The target was a DUF2867 domain-containing protein from Rhodoblastus: MGRLQGNRAVCVAPPAACGAALPGHDFADCYEIAVAPDLDAPEAVRRIFANPPRWAAMLMDLRDALVGPFGLKPAPSTGFPVISERPDEVVLGFDDTHLDFRIVARVAGGRATLTTLVRRHNIWGRLYLAAVTPFHRRIARAFAERMA

The starting antibody Fv, with residues numbered sequentially along its heavy (H:) and light (L:) chains and target residues left unprefixed, was: VH: EVQLQESGPSLVKPSQTLSLTCSVTGDYYFFFSYSWIRKFPGNKLEYMGYIDARGKTLYHPSLKSRISITRDTSKNQHYLQLSSVTTEDTATYYCANQFLYYWGEGTLVTVSA VL: DIVLTQSPATLSVTPGDSVSLSCRASQSVENLLHWYQQKSHESPRLLIKYASKLVSGIPSRFSGSGSGTDFTLSINSVETEDFGMYFCQQRFSLPWTFGGGTKLEIK

Predicted structure:
Amino acid sequence: MGRLQGNRAVCVAPPAACGAALPGHDFADCYEIAVAPDLDAPEAVRRIFANPPRWAAMLMDLRDALVGPFGLKPAPSTGFPVISERPDEVVLGFDDTHLDFRIVARVAGGRATLTTLVRRHNIWGRLYLAAVTPFHRRIARAFAERMA
Amino acid sequence: EVQLQESGPSLVKPSQTLSLTCSVTGDYYFFFSYSWIRKFPGNKLEYMGYIDARGKTLYHPSLKSRISITRDTSKNQHYLQLSSVTTEDTATYYCANQFLYYWGEGTLVTVSA
Amino acid sequence: DIVLTQSPATLSVTPGDSVSLSCRASQSVENLLHWYQQKSHESPRLLIKYASKLVSGIPSRFSGSGSGTDFTLSINSVETEDFGMYFCQQRFSLPWTFGGGTKLEIK
């Protein structure tokens, strides 16, 4: 592995294949980063959640505090179930009353992508996503960078 | 690096419940699923089941009536209970991470009168 | 309930020999097959993931091939530290299953 100093995740269009993880999604974003050519998607997922940055954990806690009084339960407080697992793709997520949520980690050709997909069911799901959007970009980018 | 360590009694009498603990360091435990595997005398490996980050379990069908896997995220620990054991449950028991990339050292449990 | 059948059950060789170990699945597992090594008094160690991808830190004398139902682990020029048990494991469908193992022993 060469020096990756300055290796930052870049916002890119979600890979077309990711749509199958959540048909009918109405929100998507994607961050891409250079990774070692021998990385597989299961190990990339482990890196995302191993020893998360303190600031990311604090932002997740702040998000939970802001949305908790409105009955909008944050899913990450109990973790993300793996929905599917392949050498080049792991899908995590859950379905909820207000929204369905997927994280898709893909690895190919020395590049890794982390895609977030959301399908909102009602006004409360829309309010939740609106409330967390200011935090999401920083968290998603940081998680994508942990794959490297 | 993630490390897993099994602990518990090495000798259990028939008809009792086998109870083991897996302690995990090096991962943010709260996000991950963990598995139990056992290796019988004669080198046969059997996947026993897993517990996911939300506490949901999946068990090997042959063990479903006797097995219970639980977790205590505040202690970074998860537990295996296997009830009504017989001498055929004598094995080395391993815990492993979600993808079976990282395994504990294993603990031999002998079931004998 | 995917059955993995490994052959031979025991393989006796002299250091320096090249060997191939077979794993056959009862149905296609695509490339979702891993190979593990277990030496005496140690835990299983992952050698090959996804049929053919060598794990970082594993000597290059190990290689894997195959897809679908027939898989091979090859060791080019066996060294003394390679003796032990070898297991294949599938991750195509639950429950995850292991092969019965091949014992690699000194002749």
């Amino acid at each position: 592995m060469g020096r990756l100093q300055g290796n930052r995740a870049v916002c890119v269009a979600p890979p077309a294949a990711c749509g199958a993880a959540l048909p009918g999604h109405d929100f998507a974003d994607c961050y891409e980063i250079a990774v070692a050519p021998d990385l597989d998607a299961p190990e990339a997922v482990r890196r995302i959640f191993a020893n998360p940055p303190r600031w990311a954990a604090m932002l997740m806690d702040l998000r939970d505090a802001l949305v908790g009084p409105f009955g909008l339960k944050p899913a990450p407080s109990t973790g993300f179930p793996v929905i599917s697992e392949r050498p080049d793709e792991v899908v995590l997520g859950f379905d909820d009353t207000h929204l369905d949520f997927r994280i898709v980690a893909r690895v190919a050709g020395g590049r890794a992508t982390l895609t977030t997909l959301v399908r909102r069911h009602n006004i409360w799901g829309r309010l939740y996503l609106a409330a967390v959007t200011p935090f999401h970009r920083r968290i998603a980018r940081a998680f994508a960078e942990r794959m490297a | 690096e993630v490390q897993l360590q099994e602990s518990g009694p090495s000798l259990v009498k028939p008809s009792q419940t086998l109870s083991l603990t897996c302690s995990v360091t090096g991962d943010y435990y709260f996000f991950f699923s963990y598995s139990w595997i056992r290796k019988f005398p004669g080198n046969k490996l059997e996947y026993m089941g897993y517990i996911d980050a939300r506490g949901k379990t999946l068990y090997h069908p042959s063990l479903k009536s006797r097995i219970s896997i639980t977790r205590d995220t505040s202690k970074n620990q998860h537990y295996l209970q296997l009830s009504s054991v017989t001498t055929e449950d004598t094995a080395t028991y391993y815990c492993a991470n979600q993808f079976l990339y990282y395994w504990g050292e294993g603990t031999l449990v002998t079931v004998s009168a | 309930d995917i059955v993995l059948t490994q052959s031979p059950a025991t393989l006796s060789v002299t250091p320096g020999d090249s060997v191939s170990l077979s794993c056959r699945a009862s149905q296609s597992v695509e490339n979702l097959l891993h190979w593990y090594q277990q030496k005496s008094h140690e835990s299983p160690r992952l050698l090959i993931k996804y049929a053919s991808k060598l794990v970082s830190g594993i000597p290059s004398r190990f290689s894997g091939s195959g897809s679908g139902t027939d898989f091979t682990l090859s060791i080019n020029s066996v060294e003394t530290e390679d003796f032990g048990m070898y297991f294949c494991q599938q991750r195509f469908s639950l429950p995850w299953t292991f092969g019965g193992g091949t014992k690699l022993e000194i002749k």

None of these binders was made or tested; every structure and binding effect was predicted.

The first step was H:F30L, in CDR-H1. Engineered into the starting design, our template for now, it was predicted to preserve binding. The phenylalanine had rested against P76 and S77. The leucine variant could not be placed reliably, so we had no contacts to explain the tie, and the template stayed.

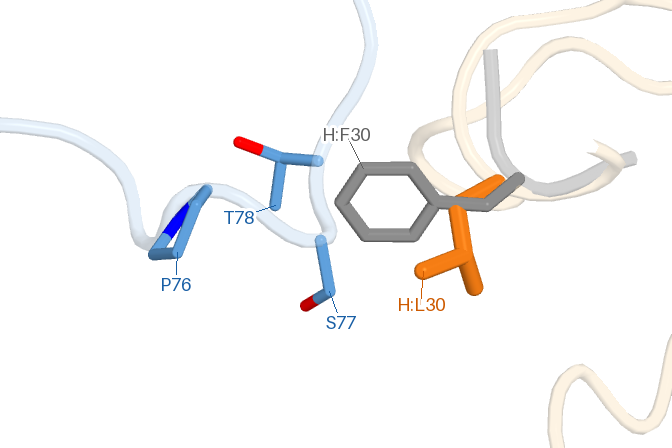
H:F30L near P76, S77 and T78, with the old side chain gray, the new one orange and the target's residues blue. Dashes in these pictures mark polar contacts in a single prediction; the description keeps to bonds found in a majority of the models.

Next came H:A53P, in CDR-H2, and the prediction read: probably a better binder. Alanine had reached only G79, whereas proline lay along G79, F80 and P81. Nearby, H:F31 gained G79 and H:R54 gained F94. The compact, rigid ring seemed to suit this target loop, and the variant became the template.

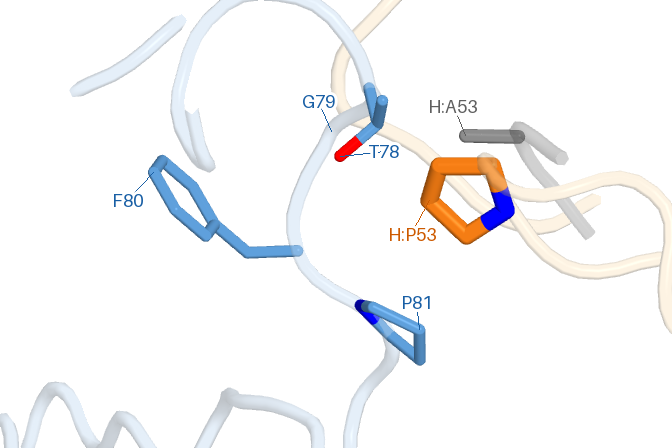
H:A53P beside T78, G79, F80 and P81.

With H:D27T and L:R91K together, affinity was expected to fall sharply. Both original residues had formed salt bridges, H:D27 in CDR-H1 with R46 and L:R91 in CDR-L3 with E85. Threonine gave up the charge, while lysine kept it with a different reach and shape. Without a trustworthy pose we could not apportion the loss, and neither edit was kept.

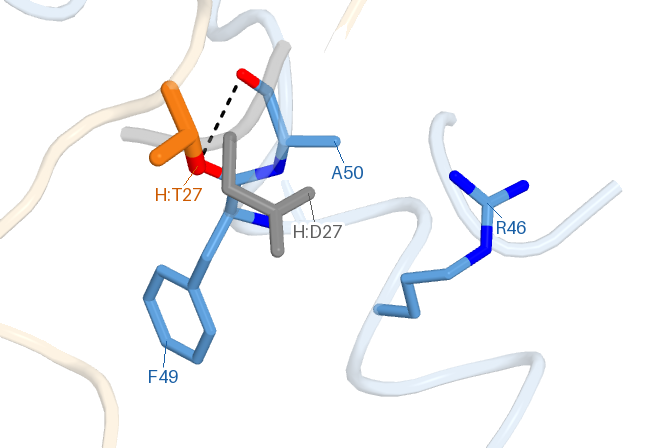
H:D27T near R46, F49 and A50.

After H:Y101L, in CDR-H3, predicted affinity was lower. Tyrosine had hydrogen-bonded to D40 and leaned on P42, but leucine held no lasting contact. H:D27 and H:F32 also let go of R46, and H:Y102 lost its hydrogen bond to E43. New links from H:P53 to T78 and from L:K53 to D40 apparently did not compensate, so tyrosine stayed.

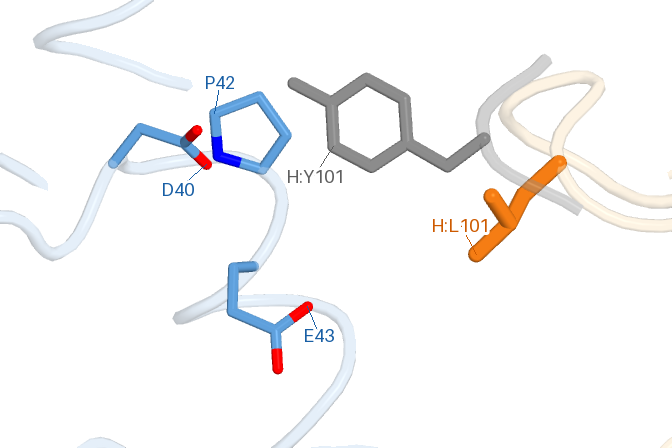
H:Y101L near D40, P42 and E43.

In simulations of the complex, the H:Y28G variant was predicted to bind about as favorably as the template. This CDR-H1 position traded its ring's contact with P52 for a hydrogen bond between its backbone and that of A50, while L:K49 stopped nestling against D40. The ring looked dispensable, but a tie left the template unchanged.

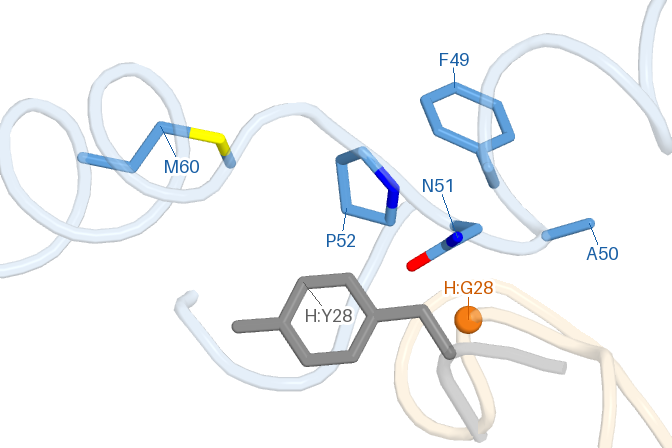
H:Y28G beside F49, A50 and P52.

Introduced into the template, H:D27H was predicted to loosen binding greatly. A bulkier, mostly neutral ring replaced the aspartate that had paired with R46. Losing that charge was a plausible cause, consistent with the earlier threonine variant, though the new pose was too uncertain to confirm it. We kept aspartate.

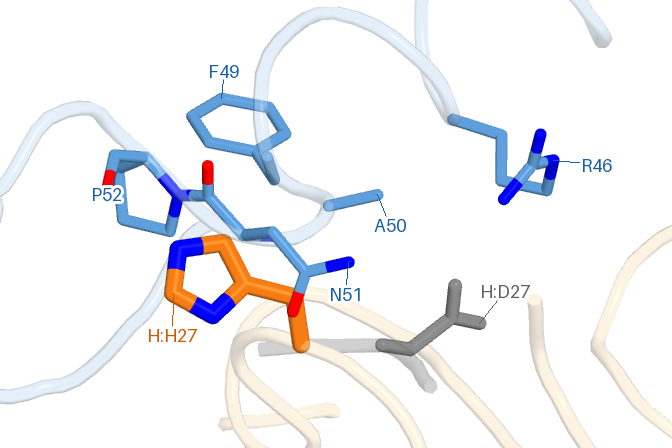
H:D27H, overlaid on the template's pose, near R46, F49 and A50.

The next step paired H:P53W with L:K53R, and the forecast was a much worse binder. Proline had fitted against G79, F80 and P81, whereas L:K53, in CDR-L2, had no stable partner. Tryptophan may have been too large for that spot, but no dependable pose emerged and the arginine could have contributed. Both were dropped.

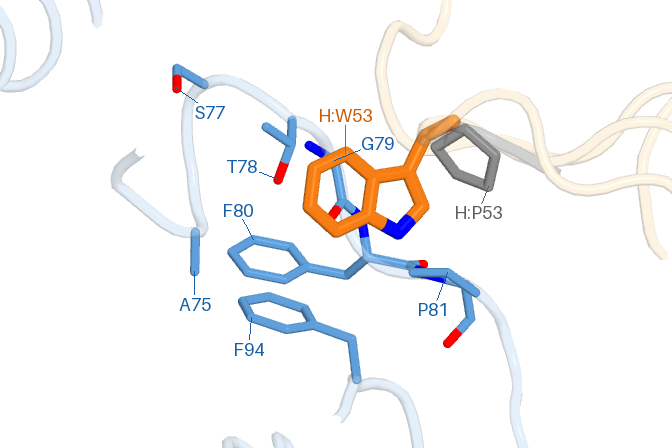
H:P53W, overlaid on the template's pose, beside G79, F80 and P81.

With H:F31D, in CDR-H1, affinity was expected to stay about level. Phenylalanine had sat against F49, M60 and G79; aspartate instead made a backbone-to-backbone hydrogen bond with T78, and the pose shifted. H:Y29 and H:F30 took over P52 from H:Y28, and H:F30 also reached F49, so neighboring rings seemed to cover the hydrophobic patch.

Notice that H:D27 and H:F32 both lost R46 here at no net predicted cost. That salt bridge was therefore not essential in every pose. The template remained as it was.

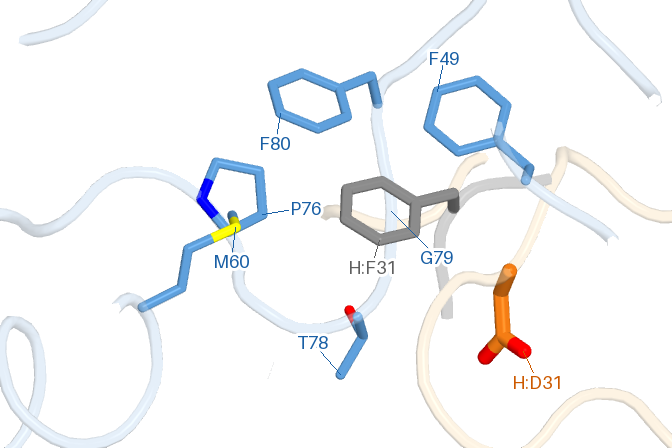
H:F31D near F49, M60, T78 and G79.

After H:Y101F and L:Y50L, computed affinity was far lower. Each edit removed a hydroxyl that could bond to an acidic side chain: H:Y101 had bonded to D40, and L:Y50, in CDR-L2, to E85. L:Y50 had also rested on D40 and P87. The variant had no reliable placement, so we could not tell which loss mattered, and it was set aside.

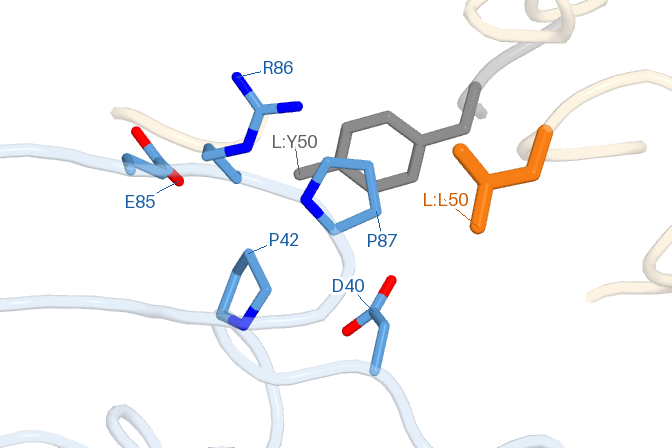
L:Y50L near D40, E85 and P87.

In simulations, the variant carrying H:Q98Y and H:Y101D, both in CDR-H3, was predicted to bind more favorably than the template. H:Y98 met V82 as glutamine had, offering a broader nonpolar face. H:D101 gave up D40 and P42 and sat near E43, a like charge that would normally repel it. L:K53 gained a salt bridge with D40, while H:Y102 lost its bond to E43 and L:K49 eased away from D40.

These mixed contacts did not clearly explain the gain, and neither edit could claim it alone. Both entered the template.

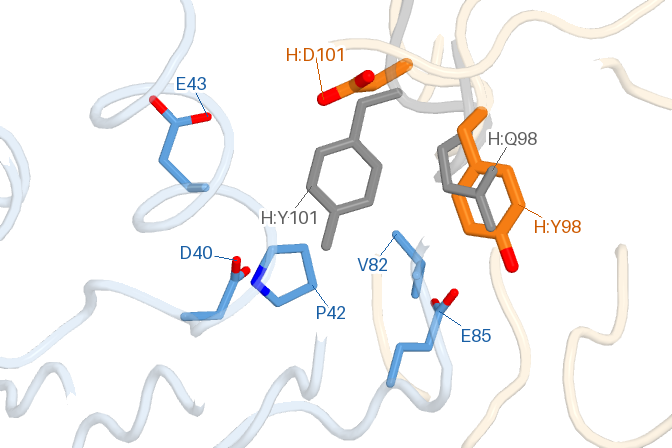
H:Q98Y and H:Y101D near D40, P42, E43 and V82.

Built into this new template, H:Y28V and H:P53Y were predicted to weaken binding severely. H:Y28 had by now both the backbone bond to A50 and the contact with P52, and H:P53 still lay along G79 to P81. The pose was unresolved. Since glycine had been tolerated at H:28, the bulky ring at H:53 was the likelier suspect, though unproven. We kept neither.

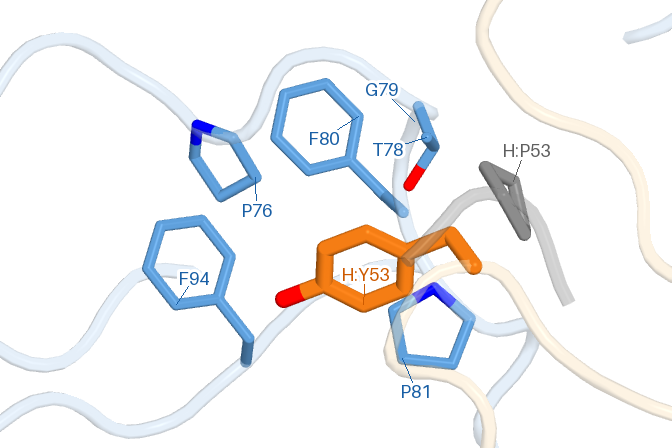
H:P53Y beside G79, F80 and P81.

For H:D52F, in CDR-H2, the prediction was a much poorer binder. The aspartate had sat against P81. An aromatic ring often pairs well with proline, but here it may have crowded the site or disturbed the binder's own loop. No credible pose was available to say, and aspartate stayed.

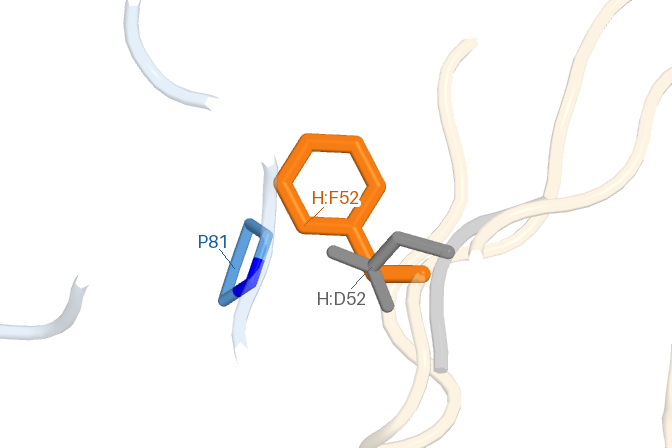
H:D52F beside P81.

When H:Y28G was tried on the current template, affinity was expected to rise. Tyrosine's contact with P52 and its backbone bond to A50 gave way to a glycine that merely brushed F49 and P52, so contacts did not explain the gain. Perhaps the loop settled more easily without a side chain. The same edit had tied before the CDR-H3 changes, which suggested that context mattered. This time it joined the template.

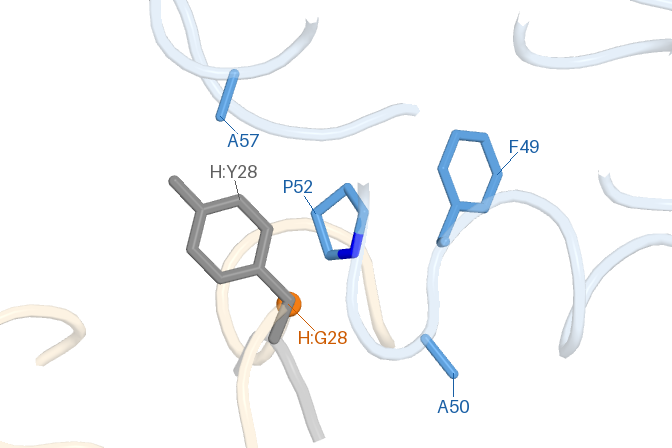
H:Y28G near F49, A50 and P52.

After L:Y50R and L:R91Y, modelled affinity was much lower. Both original residues had held E85, the tyrosine by a hydrogen bond and the arginine by a salt bridge, and the tyrosine had also covered P87. The swap kept the same chemical groups, so their placement probably mattered, although the resulting pose was unreliable. The template stood.

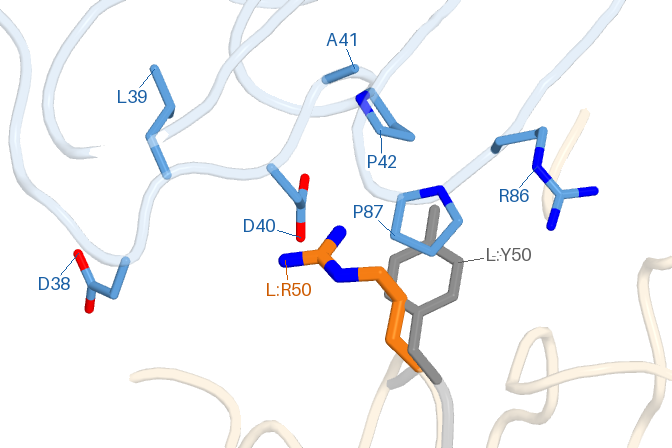
L:Y50R, overlaid on the template's pose, near D40, R86 and P87.

In simulations, the variant with H:P53N and L:K53R was predicted to bind far less favorably than the template. Asparagine kept G79 and hydrogen-bonded to the backbone of F80, but lost proline's snug fit with F80 and P81. Lysine had held D40 by a salt bridge and the D38 backbone by a hydrogen bond; arginine only grazed L39, D40 and P87. L:Y50 picked up R86, but either edit could have outweighed that, and both were discarded.

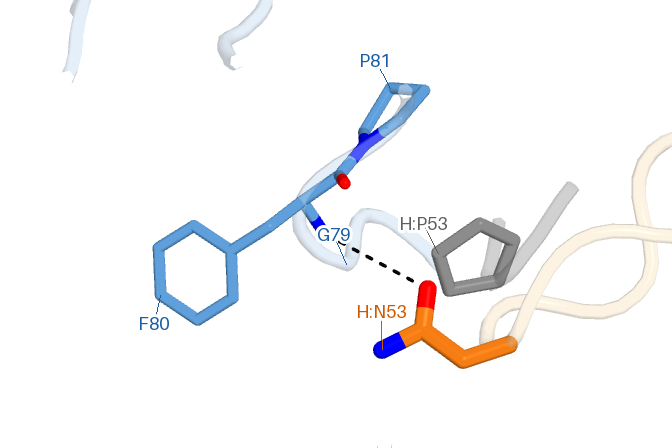
H:P53N beside G79, F80 and P81.

Placed in the template, H:P53H and L:L32H were predicted to loosen binding markedly. Proline's fit along G79 to P81 was again at stake, while L:L32, in CDR-L1, had only skimmed E85, R86 and P87. With no convincing pose, we could not separate the two histidines' effects, and neither was retained.

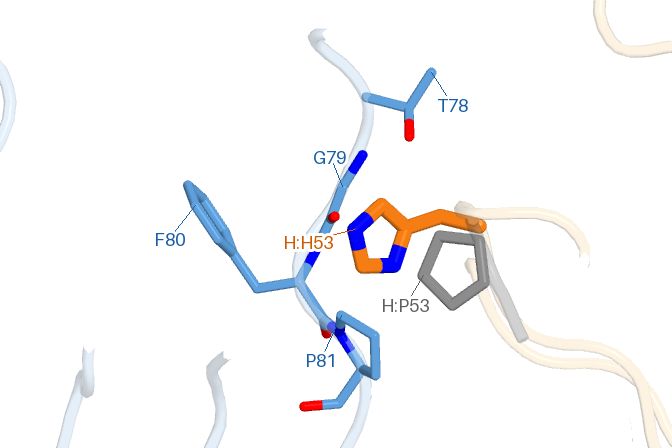
H:P53H, overlaid on the template's pose, beside G79, F80 and P81.

The best design thus carried H:Y28G, H:A53P, H:Q98Y and H:Y101D. It was predicted to bind far better than the start, with moderate confidence in its interface. Its sequence was: VH: EVQLQESGPSLVKPSQTLSLTCSVTGDGYFFFSYSWIRKFPGNKLEYMGYIDPRGKTLYHPSLKSRISITRDTSKNQHYLQLSSVTTEDTATYYCANYFLDYWGEGTLVTVSA VL: DIVLTQSPATLSVTPGDSVSLSCRASQSVENLLHWYQQKSHESPRLLIKYASKLVSGIPSRFSGSGSGTDFTLSINSVETEDFGMYFCQQRFSLPWTFGGGTKLEIK

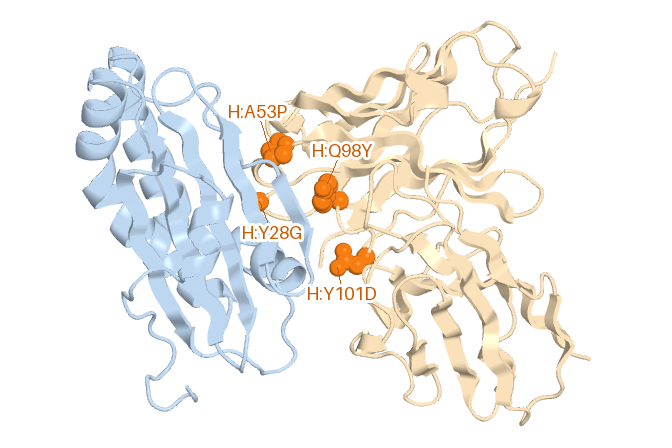
The whole final complex, with the target pale blue, the binder pale orange and side chains that differ from the start as orange spheres.

So what did this target want? The predictions favored compact residues against its G79 to P81 loop: proline at H:53 and aspartate at H:52. Phenylalanine at H:52 fared badly, as did every replacement of the proline, though those always came with a second edit.

They also favored aromatic cover, with H:F31 and H:F32 over F49, H:F99 on P42 and H:Y102 on R46, although H:F31 proved replaceable. Tyrosine at H:98, against V82, was favored together with aspartate at H:101, where leucine alone had hurt. At H:28, glycine did as well as tyrosine or better.

The light chain supplied complementary polar groups: lysines at L:49 and L:53 for D40, L:Y50 and L:R91 for E85, and glutamate at L:30 for R86. Every variant that altered L:Y50, L:K53 or L:R91 was predicted to be far worse, though none isolated them. Replacing H:D27 was also disfavored, even though its salt bridge was absent from the final model. Overall, the predictions favored keeping those polar residues, covering the hydrophobic patches with rings and avoiding extra bulk in CDR-H2.